Shaping an antibody against the antitoxin HicB

The starting design is an antibody Fv modelled against the N-terminal helix and nearby loops of the antitoxin HicB from Pseudomonadota. All structures and binding changes here are computed, not measured.

Target sequence: MAADALITAMEFYFEDHRTVPLPSNAEKEEVLIELLDSIFAKVLLLNEMISQNISNAEFARRIDVKPQEVQRITNLGHNTKIDTISRALSALGKQLQLSVV

Starting design: VH: QVQLQQSGAEVKKPGESLKISCEASGYSLLISVLGWVRQMPGKGLEWMGIIQEALDFTRYSPPFQGQVTITADRSITTAYLEWSSLKASDTAMYYCARLPYKYYPGDTAPWGQGTLVTVSS VL: DIQMTQSPDSLAVSLGERATINCESSQTLYKKFFGDDGLAWYQQKPGQPPKLLISWVTNRASGVPDRFSGSGSGTSFTLTISSLQAEDVAVYYCQQSRSSRFTFGQGTRLEIK

Computed backbone of the complex, before any changes:
């Protein structure tokens, strides 16, 4: 339920070509903990694509995938392997870092 | 279960301010997409705007942009709709409602009971 | 913004017969990040708040009888009541959530013939 509502709001940001704001206080960070890690990693990827103004076509070329795979990667409701997200971020010049608290 | 409880009916004069409330019970408003809906007497439903407070997302429908303010207070699980200066044309029934979830089978997506606002001299 | 047009504006159907209400949007309601269309149907009886019937085109809310069903995609959607009951007399609204500026159709009044 909580993840569902957060994904909905994040989709509105992405449909508007806006990055999802990352929380700057502990209270809002706790809300994001309810997301699955793979979904949050995908949000980071989508934010980066928007920040760099990367089209789906250019994204597909950079990571050498077919347009259908781009649709799956950019769909928050579809599971994408963390390795795929990490490689995509690397192709955008970024590294995915994980920590355990 | 989520229930949405709205504040009571209001009788106001043009130019007065007003803030009506929608209190969620059973979970945090911060993880919902909640909105306000106007229904003028004898008319259909109009979305006024929505809020998702956890992600700082607020969006107004064009006729209401700059006319009302939608806010939320997570600590008391309450959303608000506010006018700084009411007009007679603001006379209507106002509902709060939650957007239905995609990934929750059978979601009922509750509506508040409505708040009647009457603005007349 | 996305305009939602319902047809007909009013409809009279005999008890036990099929009622069909159509909803057409000015733009596709397909939400790429969700992989589905952002379309819901609401029922409002006199003196009551609206009630969700169906979300995401086909997802029936709990407690809604299975005689209510939704279909469609893209820009054209349908609410069907397979066997009209007296309690189904209401105004029905479609609503899009494709855009964060949600819109309703103008409503369809359903009556018993």
């Amino acid at each position: 339920m909580a993840a569902d509502a957060l994904i909905t709001a994040m989709e509105f940001y992405f449909e508007d070509h806006r990055t999802v704001p990352l929380p700057s206080n502990a209270e809002k960070e706790e809300v994001l903990i309810e997301l699955l890690d793979s979904i949050f990693a995908k949000v980071l990827l989508l934010n980066e694509m928007i920040s760099q103004n990367i089209s789906n076509a250019e994204f597909a070329r950079r990571i050498d995938v077919k347009p259908q795979e781009v649709q799956r990667i950019t769909n928050l409701g579809h599971n994408t392997k963390i390795d795929t997200i990490s490689r995509a971020l690397s192709a955008l010049g970024k590294q995915l870092q994980l920590s355990v608290v | 279960q989520v229930q949405l409880q709205q504040s009571g009916a209001e009788v106001k004069k043009p130019g007065e301010s007003l803030k009506i409330s929608c209190e969620a019970s059973g979970y945090s408003l911060l993880i919902s997409v909640l909105g306000w809906v106007r229904q003028m007497p004898g008319k259909g439903l109009e979305w006024m705007g929505i809020i998702q407070e956890a992600l700082d997302f607020t969006r107004y429908s064009p006729p209401f942009q700059g006319q009302v303010t939608i806010t939320a207070d997570r600590s008391i699980t309450t959303a608000y709709l506010e006018w700084s200066s009411l007009k007679a044309s603001d006379t209507a029934m106002y509902y709060c409602a939650r957007l239905p979830y995609k990934y929750y089978p059978g979601d009922t997506a509750p509506w508040g009971q409505g708040t009647l606002v009457t603005v007349s001299s | 913004d996305i305009q939602m047009t319902q047809s007909p504006d009013s409809l009279a159907v005999s008890l036990g017969e099929r009622a069909t209400i159509n909803c057409e949007s000015s733009q596709t309601l397909y939400k790429k990040f969700f992989g589905d269309d952002g379309l819901a149907w609401y029922q409002q009886k006199p003196g009551q708040p609206p009630k969700l019937l169906i979300s995401w085109v086909t997802n029936r809310a709990s407690g809604v009888p299975d005689r209510f069903s939704g279909s469609g995609s893209g820009t054209s959607f349908t609410l069907t009541i397979s066997s009209l009951q007296a309690e189904d007399v209401a105004v029905y609204y479609c609503q899009q959530s494709r855009s964060s500026r949600f819109t309703f159709g103008q409503g369809t009044r359903l009556e018993i013939k």

Numbering is sequential along each chain. Heavy-chain L55, in CDR-H2, lies among target L6, A9, M10 and V20. Heavy-chain I50 and F57 join light-chain S100 and F102 around target F12. CDR-H3 meets target M1 and D4, while heavy-chain D56 and R59 and light-chain R98 form salt bridges with target K28, D16 and E15, respectively. Each round is compared with the baseline, the best design so far.

What happens with heavy-chain V33L and L55G plus light-chain F102L? Predicted affinity decreases sharply, and the starting design stays. The variant cannot be placed reliably, so any explanation is inference. Glycine removes the side chain that lay among target L6, A9, M10 and V20, and the light-chain replacement takes a ring away from target F12. Either could leave nonpolar surface uncovered.

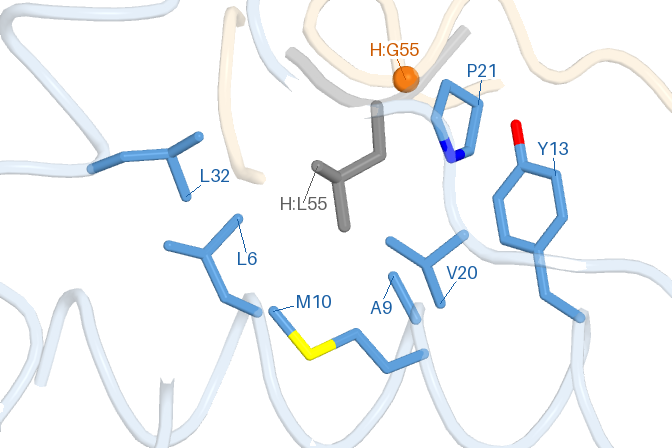
Heavy-chain L55G near target L6, A9, M10 and V20, with the old side chain gray, the new one orange and target residues blue. These views use one predicted model apiece and draw its polar contacts as dashes; only those that persist from model to model count as bonds in the text.

How do heavy-chain I31F and Y101P fare with light-chain K31R? They are predicted to strengthen binding, and all three enter the baseline. In CDR-L1, the lysine only grazed target F12, whereas arginine hydrogen-bonds to target T8 and forms a salt bridge with E11. Its broad charged tip suits such paired partners. Heavy-chain F31 keeps the contact with target A2, and heavy-chain P101 keeps target D4 but loses M1. The arginine offers the most visible explanation, though its share is not isolated.

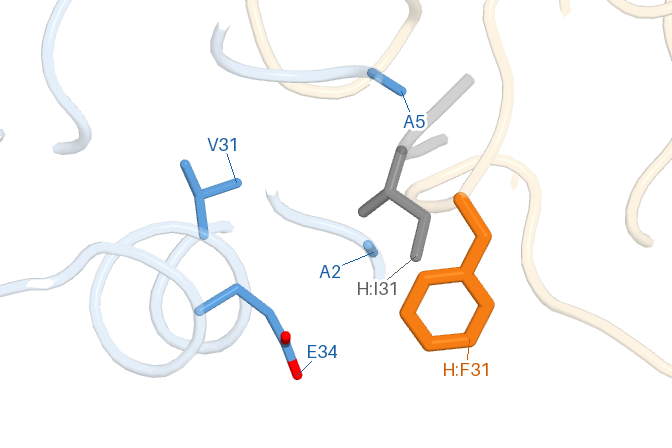
Heavy-chain I31F near target A2, A5, V31 and E34.

What follows from heavy-chain L30I with light-chain K32H and R98W? The set is expected to hurt greatly and is dropped. Isoleucine settles against target V31 and histidine against target N75, but tryptophan in CDR-L3 gives up the salt bridge to target E15 and makes little contact in return. That lost charge pair may outweigh the added packing.

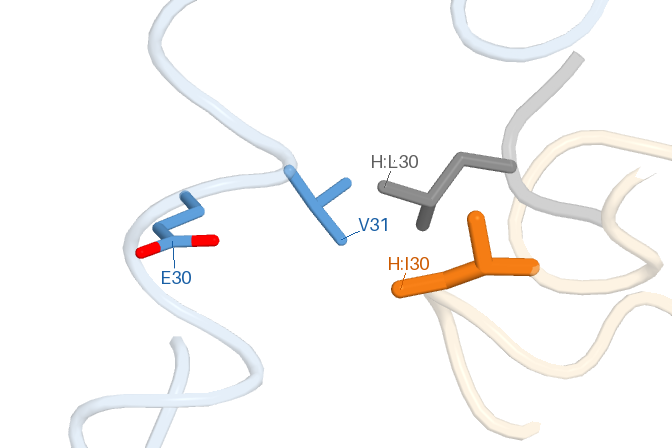
Heavy-chain L30I beside target E30 and V31.

What do heavy-chain S32V and L55F do together? Predicted affinity increases, and both are carried forward. The valine, like the serine before it, only brushes target A5. The phenylalanine keeps target L6, M10 and V20 and the backbone hydrogen bond to Y13, and now lies against Y13, P21, P23 and V31 too. The larger ring probably fills this nonpolar pocket more fully, although an indirect contribution from valine remains possible.

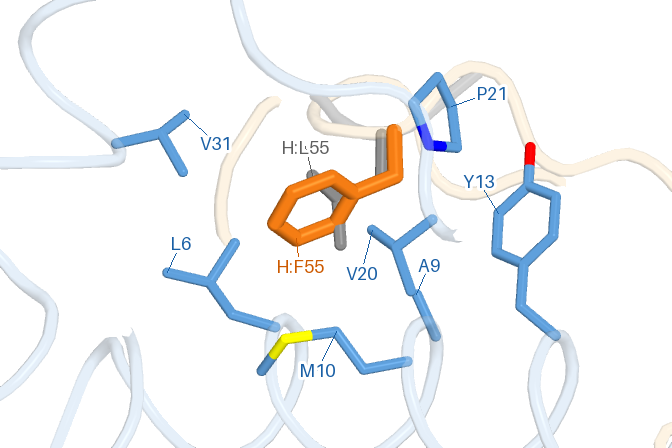
Heavy-chain L55F among target L6, M10, Y13, V20, P21 and V31.

How does CDR-H1 respond to heavy-chain F31I and V33L? The pair is predicted to weaken binding, so the baseline holds. Heavy-chain F31 by now spans target L6, E30, V31 and E34, whereas isoleucine reaches only target A2. Leucine keeps valine's contact with target T8 but loses A5. Reduced coverage by this loop is a plausible cause.

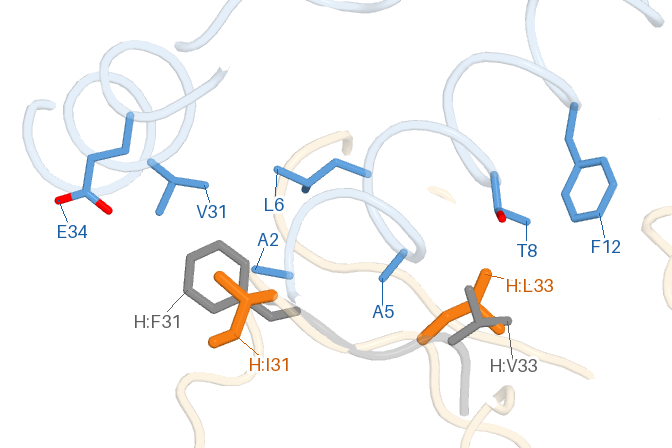
Heavy-chain F31I and V33L near target A2, A5, L6, T8, V31 and E34.

What comes of heavy-chain F57Y with light-chain R31T and S100W? Predicted affinity falls steeply, and none is kept. No dependable pose emerges. The original phenylalanine and serine both touched target F12, so enlarging them may crowd it, and threonine cannot reproduce arginine's salt bridge to target E11.

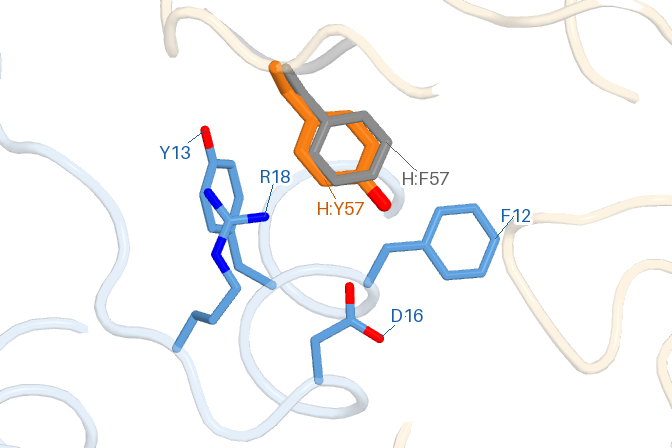
Heavy-chain F57Y near target F12, Y13, D16 and R18.

Where do heavy-chain F55I, D56P and K102E lead? They are predicted to weaken binding greatly and are discarded. The pose shifts, and isoleucine contacts the target helix but misses V20, P21, P23 and V31, which the ring reached. Proline touches target P21 but forfeits aspartate's salt bridge to K28. Glutamate adds a contact with target T8, apparently too little to offset the losses in CDR-H2.

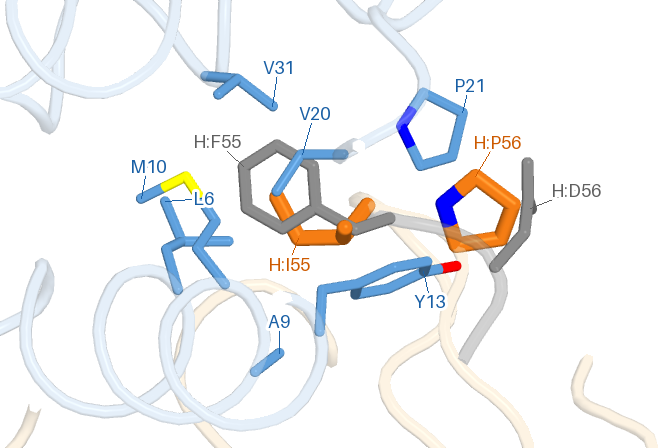
Heavy-chain F55I and D56P near target L6, M10, Y13 and P21.

What is the effect of light-chain R31S and S99K? A large drop in predicted affinity leaves the baseline unchanged. Serine hydrogen-bonds to target E11 but loses arginine's salt bridge there and its bond to T8. Lysine gains a salt bridge to target E15, while light-chain F33 and F34 lose target N75 and D4, respectively. A loosened CDR-L1 or a poorly accommodated lysine could be responsible; the contacts do not settle it.

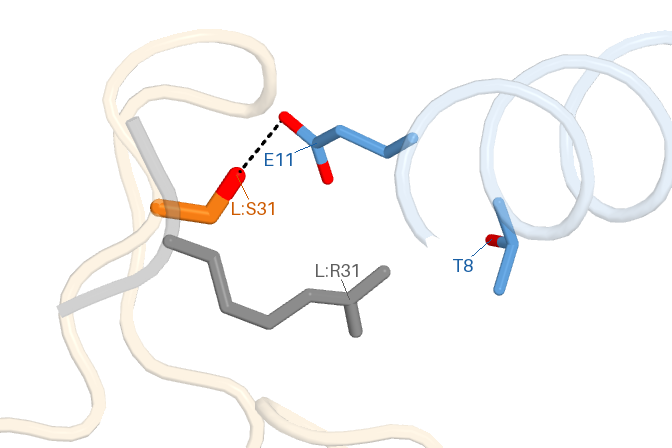
Light-chain R31S beside target T8 and E11.

How do heavy-chain A54K and F57P combine with light-chain F34L? They are expected to hurt badly and are set aside. With no trustworthy pose, only the old contacts offer clues. One lost ring lay on target F12 and Y13, the other on target D4, I7 and T8. Proline may also distort CDR-H2, and lysine puts a charge where alanine met nonpolar target V31.

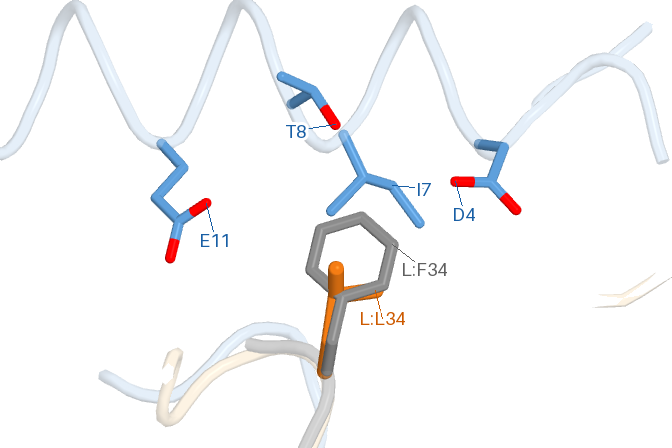
Light-chain F34L, laid onto the earlier design's pose, near target D4, I7, T8 and E11.

What about heavy-chain F55Y with light-chain F102I? Predicted binding is far weaker, and the baseline stands. The variant's placement is uncertain. Tyrosine may bury a hydroxyl without a partner in the pocket around target M10 and V20, but the loss of the light-chain ring against target F12 could equally explain the result.

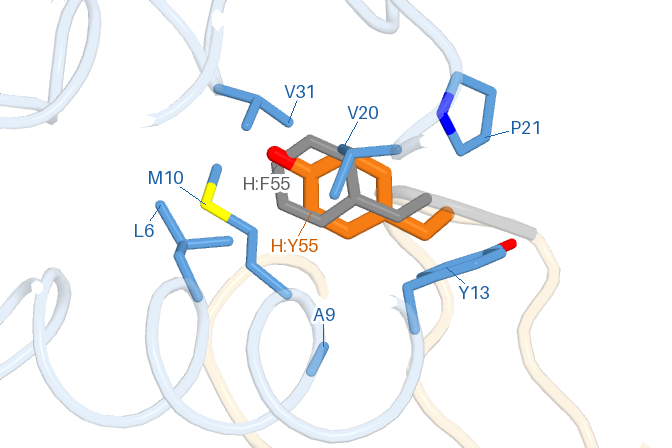
Heavy-chain F55Y among target L6, M10, Y13 and V20.

What results from heavy-chain F57V and Y104S plus light-chain S99I? Predicted affinity decreases greatly, so they are not retained. Valine touches target A9 and Y13 but no longer F12. The other two positions make little contact before or after, which points tentatively to the missing ring against target F12.

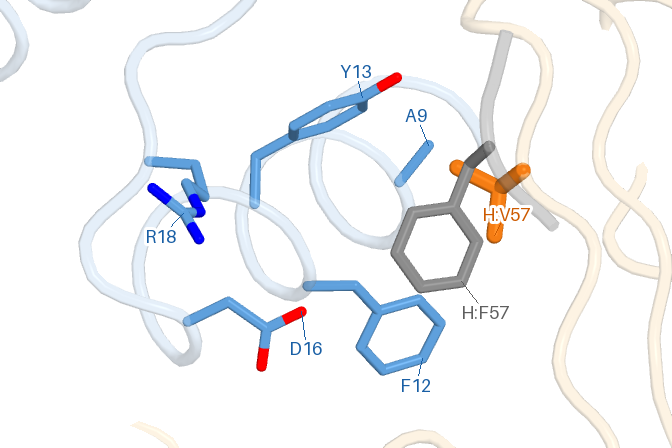
Heavy-chain F57V near target A9, F12 and Y13.

How does the design take heavy-chain V33K with light-chain F34M and S100T? The combination is predicted to weaken binding severely and is dropped. No reliable structure shows why. Lysine may be too long and charged for valine's place against target A5 and T8, while flexible methionine may cover target D4, I7 and T8 less well than a flat ring. Threonine also adds bulk beside target F12.

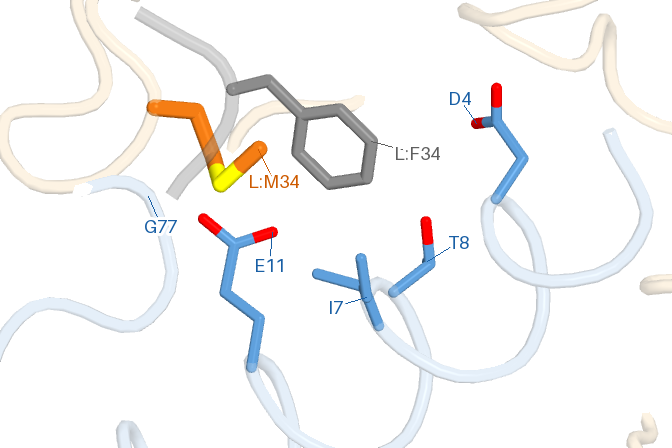
Light-chain F34M, laid onto the earlier design's pose, near target D4, I7 and T8.

What do light-chain R31S, F33V and S100P bring? Predicted affinity is about unchanged, and the baseline is retained. Serine loses arginine's bonds to target T8 and E11, and valine keeps only target E11 and L76 from the ring's wider footprint. Proline still touches target F12, and heavy-chain R74 gains a salt bridge to target E30, perhaps compensating. Light-chain R31 is thus dispensable in this setting, so its removal alone need not explain the earlier drop alongside light-chain S99K.

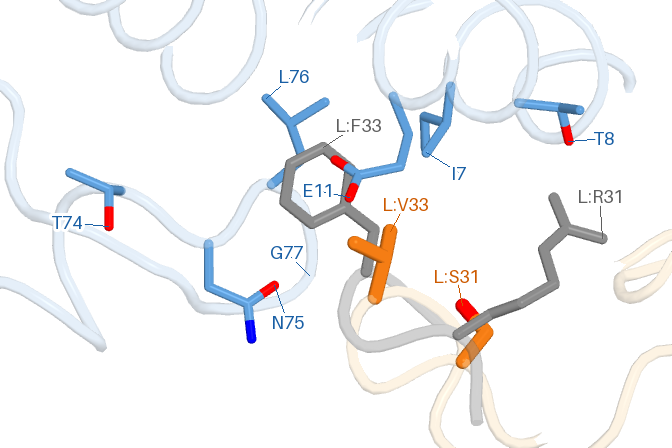
Light-chain F33V and R31S near target I7, T8, E11, N75 and L76.

What if heavy-chain F55L and light-chain R31K restore two starting residues, alongside light-chain R101H? This is expected to hurt, and the baseline stays. Leucine gives up target P21, P23 and V31, and heavy-chain F31 loses target L6 and E30. Lysine keeps the salt bridge to target E11 but not the bond to T8, while light-chain position 101 has no lasting contact either way. A less completely filled pocket is a likely contributor.

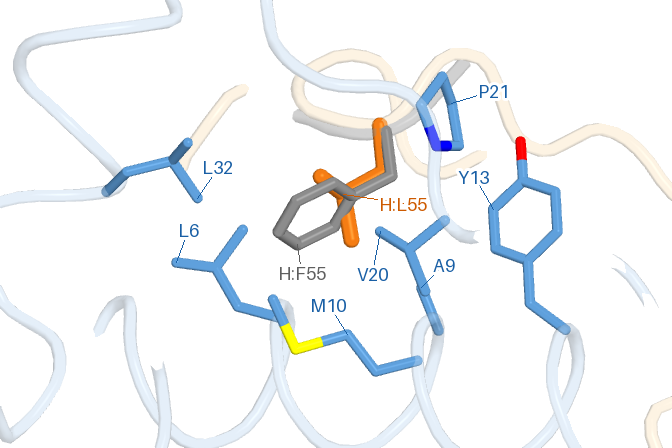
Heavy-chain F55L among target L6, A9, M10 and V20.

How does heavy-chain F55P fare with light-chain S100A and F102P? Predicted affinity drops far below the baseline, and the set is discarded. The complex cannot be modelled with confidence. Rings vanish from both the pocket around target M10 and the cluster around target F12, and the prolines may also bend their loops away.

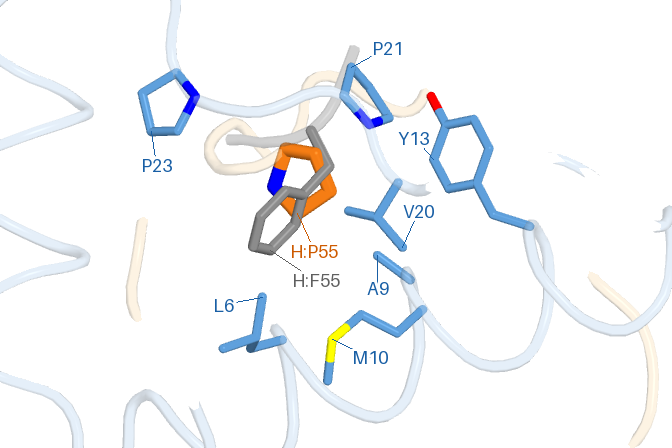
Heavy-chain F55P near target L6, M10, Y13, V20 and P23.

What happens under heavy-chain F31T, A54L and P101E? They are predicted to weaken binding substantially, and none carries forward. Threonine keeps target L6 and V31 but loses E30 and E34. Leucine reaches more of the target than alanine did, yet neighbouring heavy-chain F55 loses target V31, suggesting competition for space. In CDR-H3, glutamate brings a negative charge beside target D4, which probably repels it.

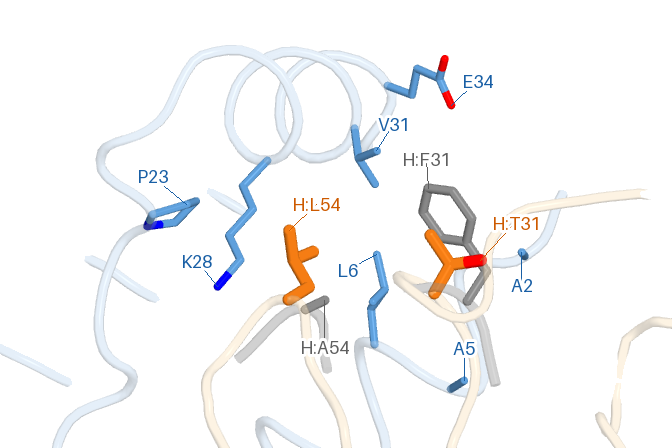
Heavy-chain F31T and A54L near target L6, K28, V31 and E34.

Where do heavy-chain L30Q, E53R and A54S leave the design? Its predicted affinity is much lower, so the baseline persists. Glutamine trades leucine's packing on target E30 and V31 for a hydrogen bond to E30, and serine only skims target V31. Arginine loses the backbone hydrogen bond to target K28, whose salt bridge with heavy-chain D56 also disappears. Polar groups near target V31 and a positive charge near K28 both seem poor matches.

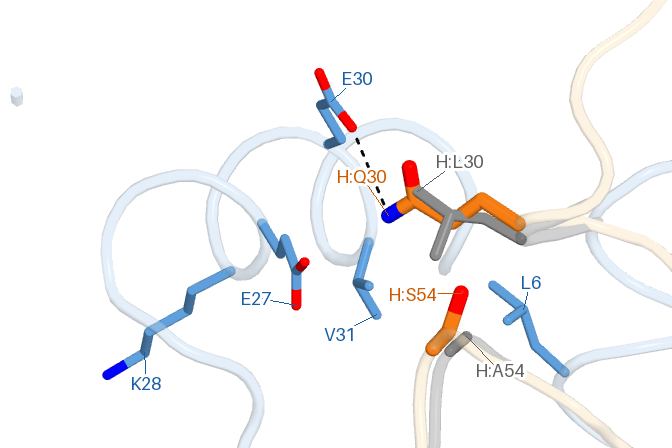
Heavy-chain L30Q and A54S near target L6, K28, E30 and V31.

What comes of heavy-chain E53Y and Y104D with light-chain F33A? They are predicted to strengthen binding and join the baseline. Tyrosine keeps the backbone hydrogen bond to target K28 and also rests against that residue, as a ring can along lysine's hydrocarbon stem. In the framework, heavy-chain R74 switches its salt bridge from target E27 to E30 and escapes the like charge of K28. Aspartate makes no stable contact, and alanine surrenders packing on target I7, E11, F14, N75 and L76. The changes around target K28 may explain the gain, but no replacement is tested alone.

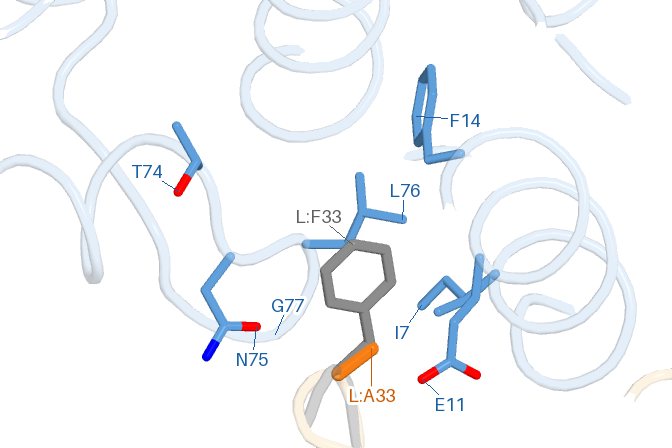
Light-chain F33A near target I7, E11, F14, N75 and L76.

This baseline is the best design overall, with far stronger predicted binding than the start and a moderately confident modelled interface. It carries heavy-chain I31F, S32V, E53Y, L55F, Y101P and Y104D, and light-chain K31R and F33A.

Final design: VH: QVQLQQSGAEVKKPGESLKISCEASGYSLLFVVLGWVRQMPGKGLEWMGIIQYAFDFTRYSPPFQGQVTITADRSITTAYLEWSSLKASDTAMYYCARLPPKYDPGDTAPWGQGTLVTVSS VL: DIQMTQSPDSLAVSLGERATINCESSQTLYRKAFGDDGLAWYQQKPGQPPKLLISWVTNRASGVPDRFSGSGSGTSFTLTISSLQAEDVAVYYCQQSRSSRFTFGQGTRLEIK

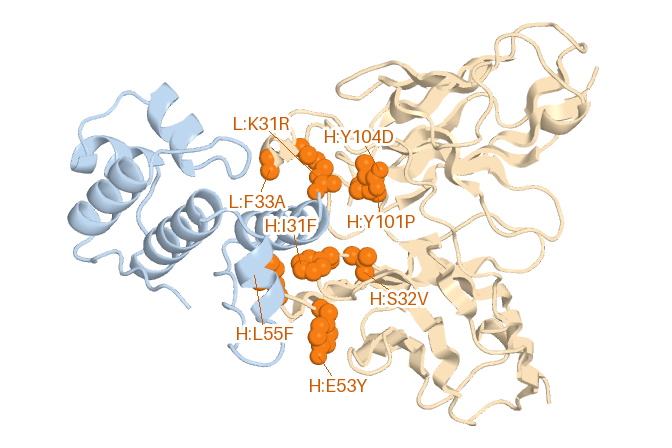
The whole final complex, with the target pale blue, the binder pale orange and side chains that differ from the start as orange spheres.

Because the replacements come in groups, preferences at single positions remain inferences. The predictions chiefly favor aromatic packing along the target's first helix and the surface beside it. They favor phenylalanine at heavy-chain 55 in the pocket of target L6, M10, V20 and V31, at heavy-chain 31 across target L6, E30, V31 and E34, at heavy-chain 57 and light-chain 102 around target F12, and at light-chain 34 against target D4 and I7. Compact heavy-chain V33 and A54 and nonpolar heavy-chain L30 suit the spaces between.

Around this core, the predictions favor heavy-chain Y53 and D56 at target K28, light-chain R98 at target E15 and, less strictly, light-chain R31 at target T8 and E11. Light-chain 33 and heavy-chain 104 can do without rings. The changes to avoid, by these predictions, are shrinking the core phenylalanines or adding hydroxyls at heavy-chain 55 and 57, putting proline at heavy-chain 55 to 57, enlarging heavy-chain 33 or 54, and placing like charges beside target D4 or K28.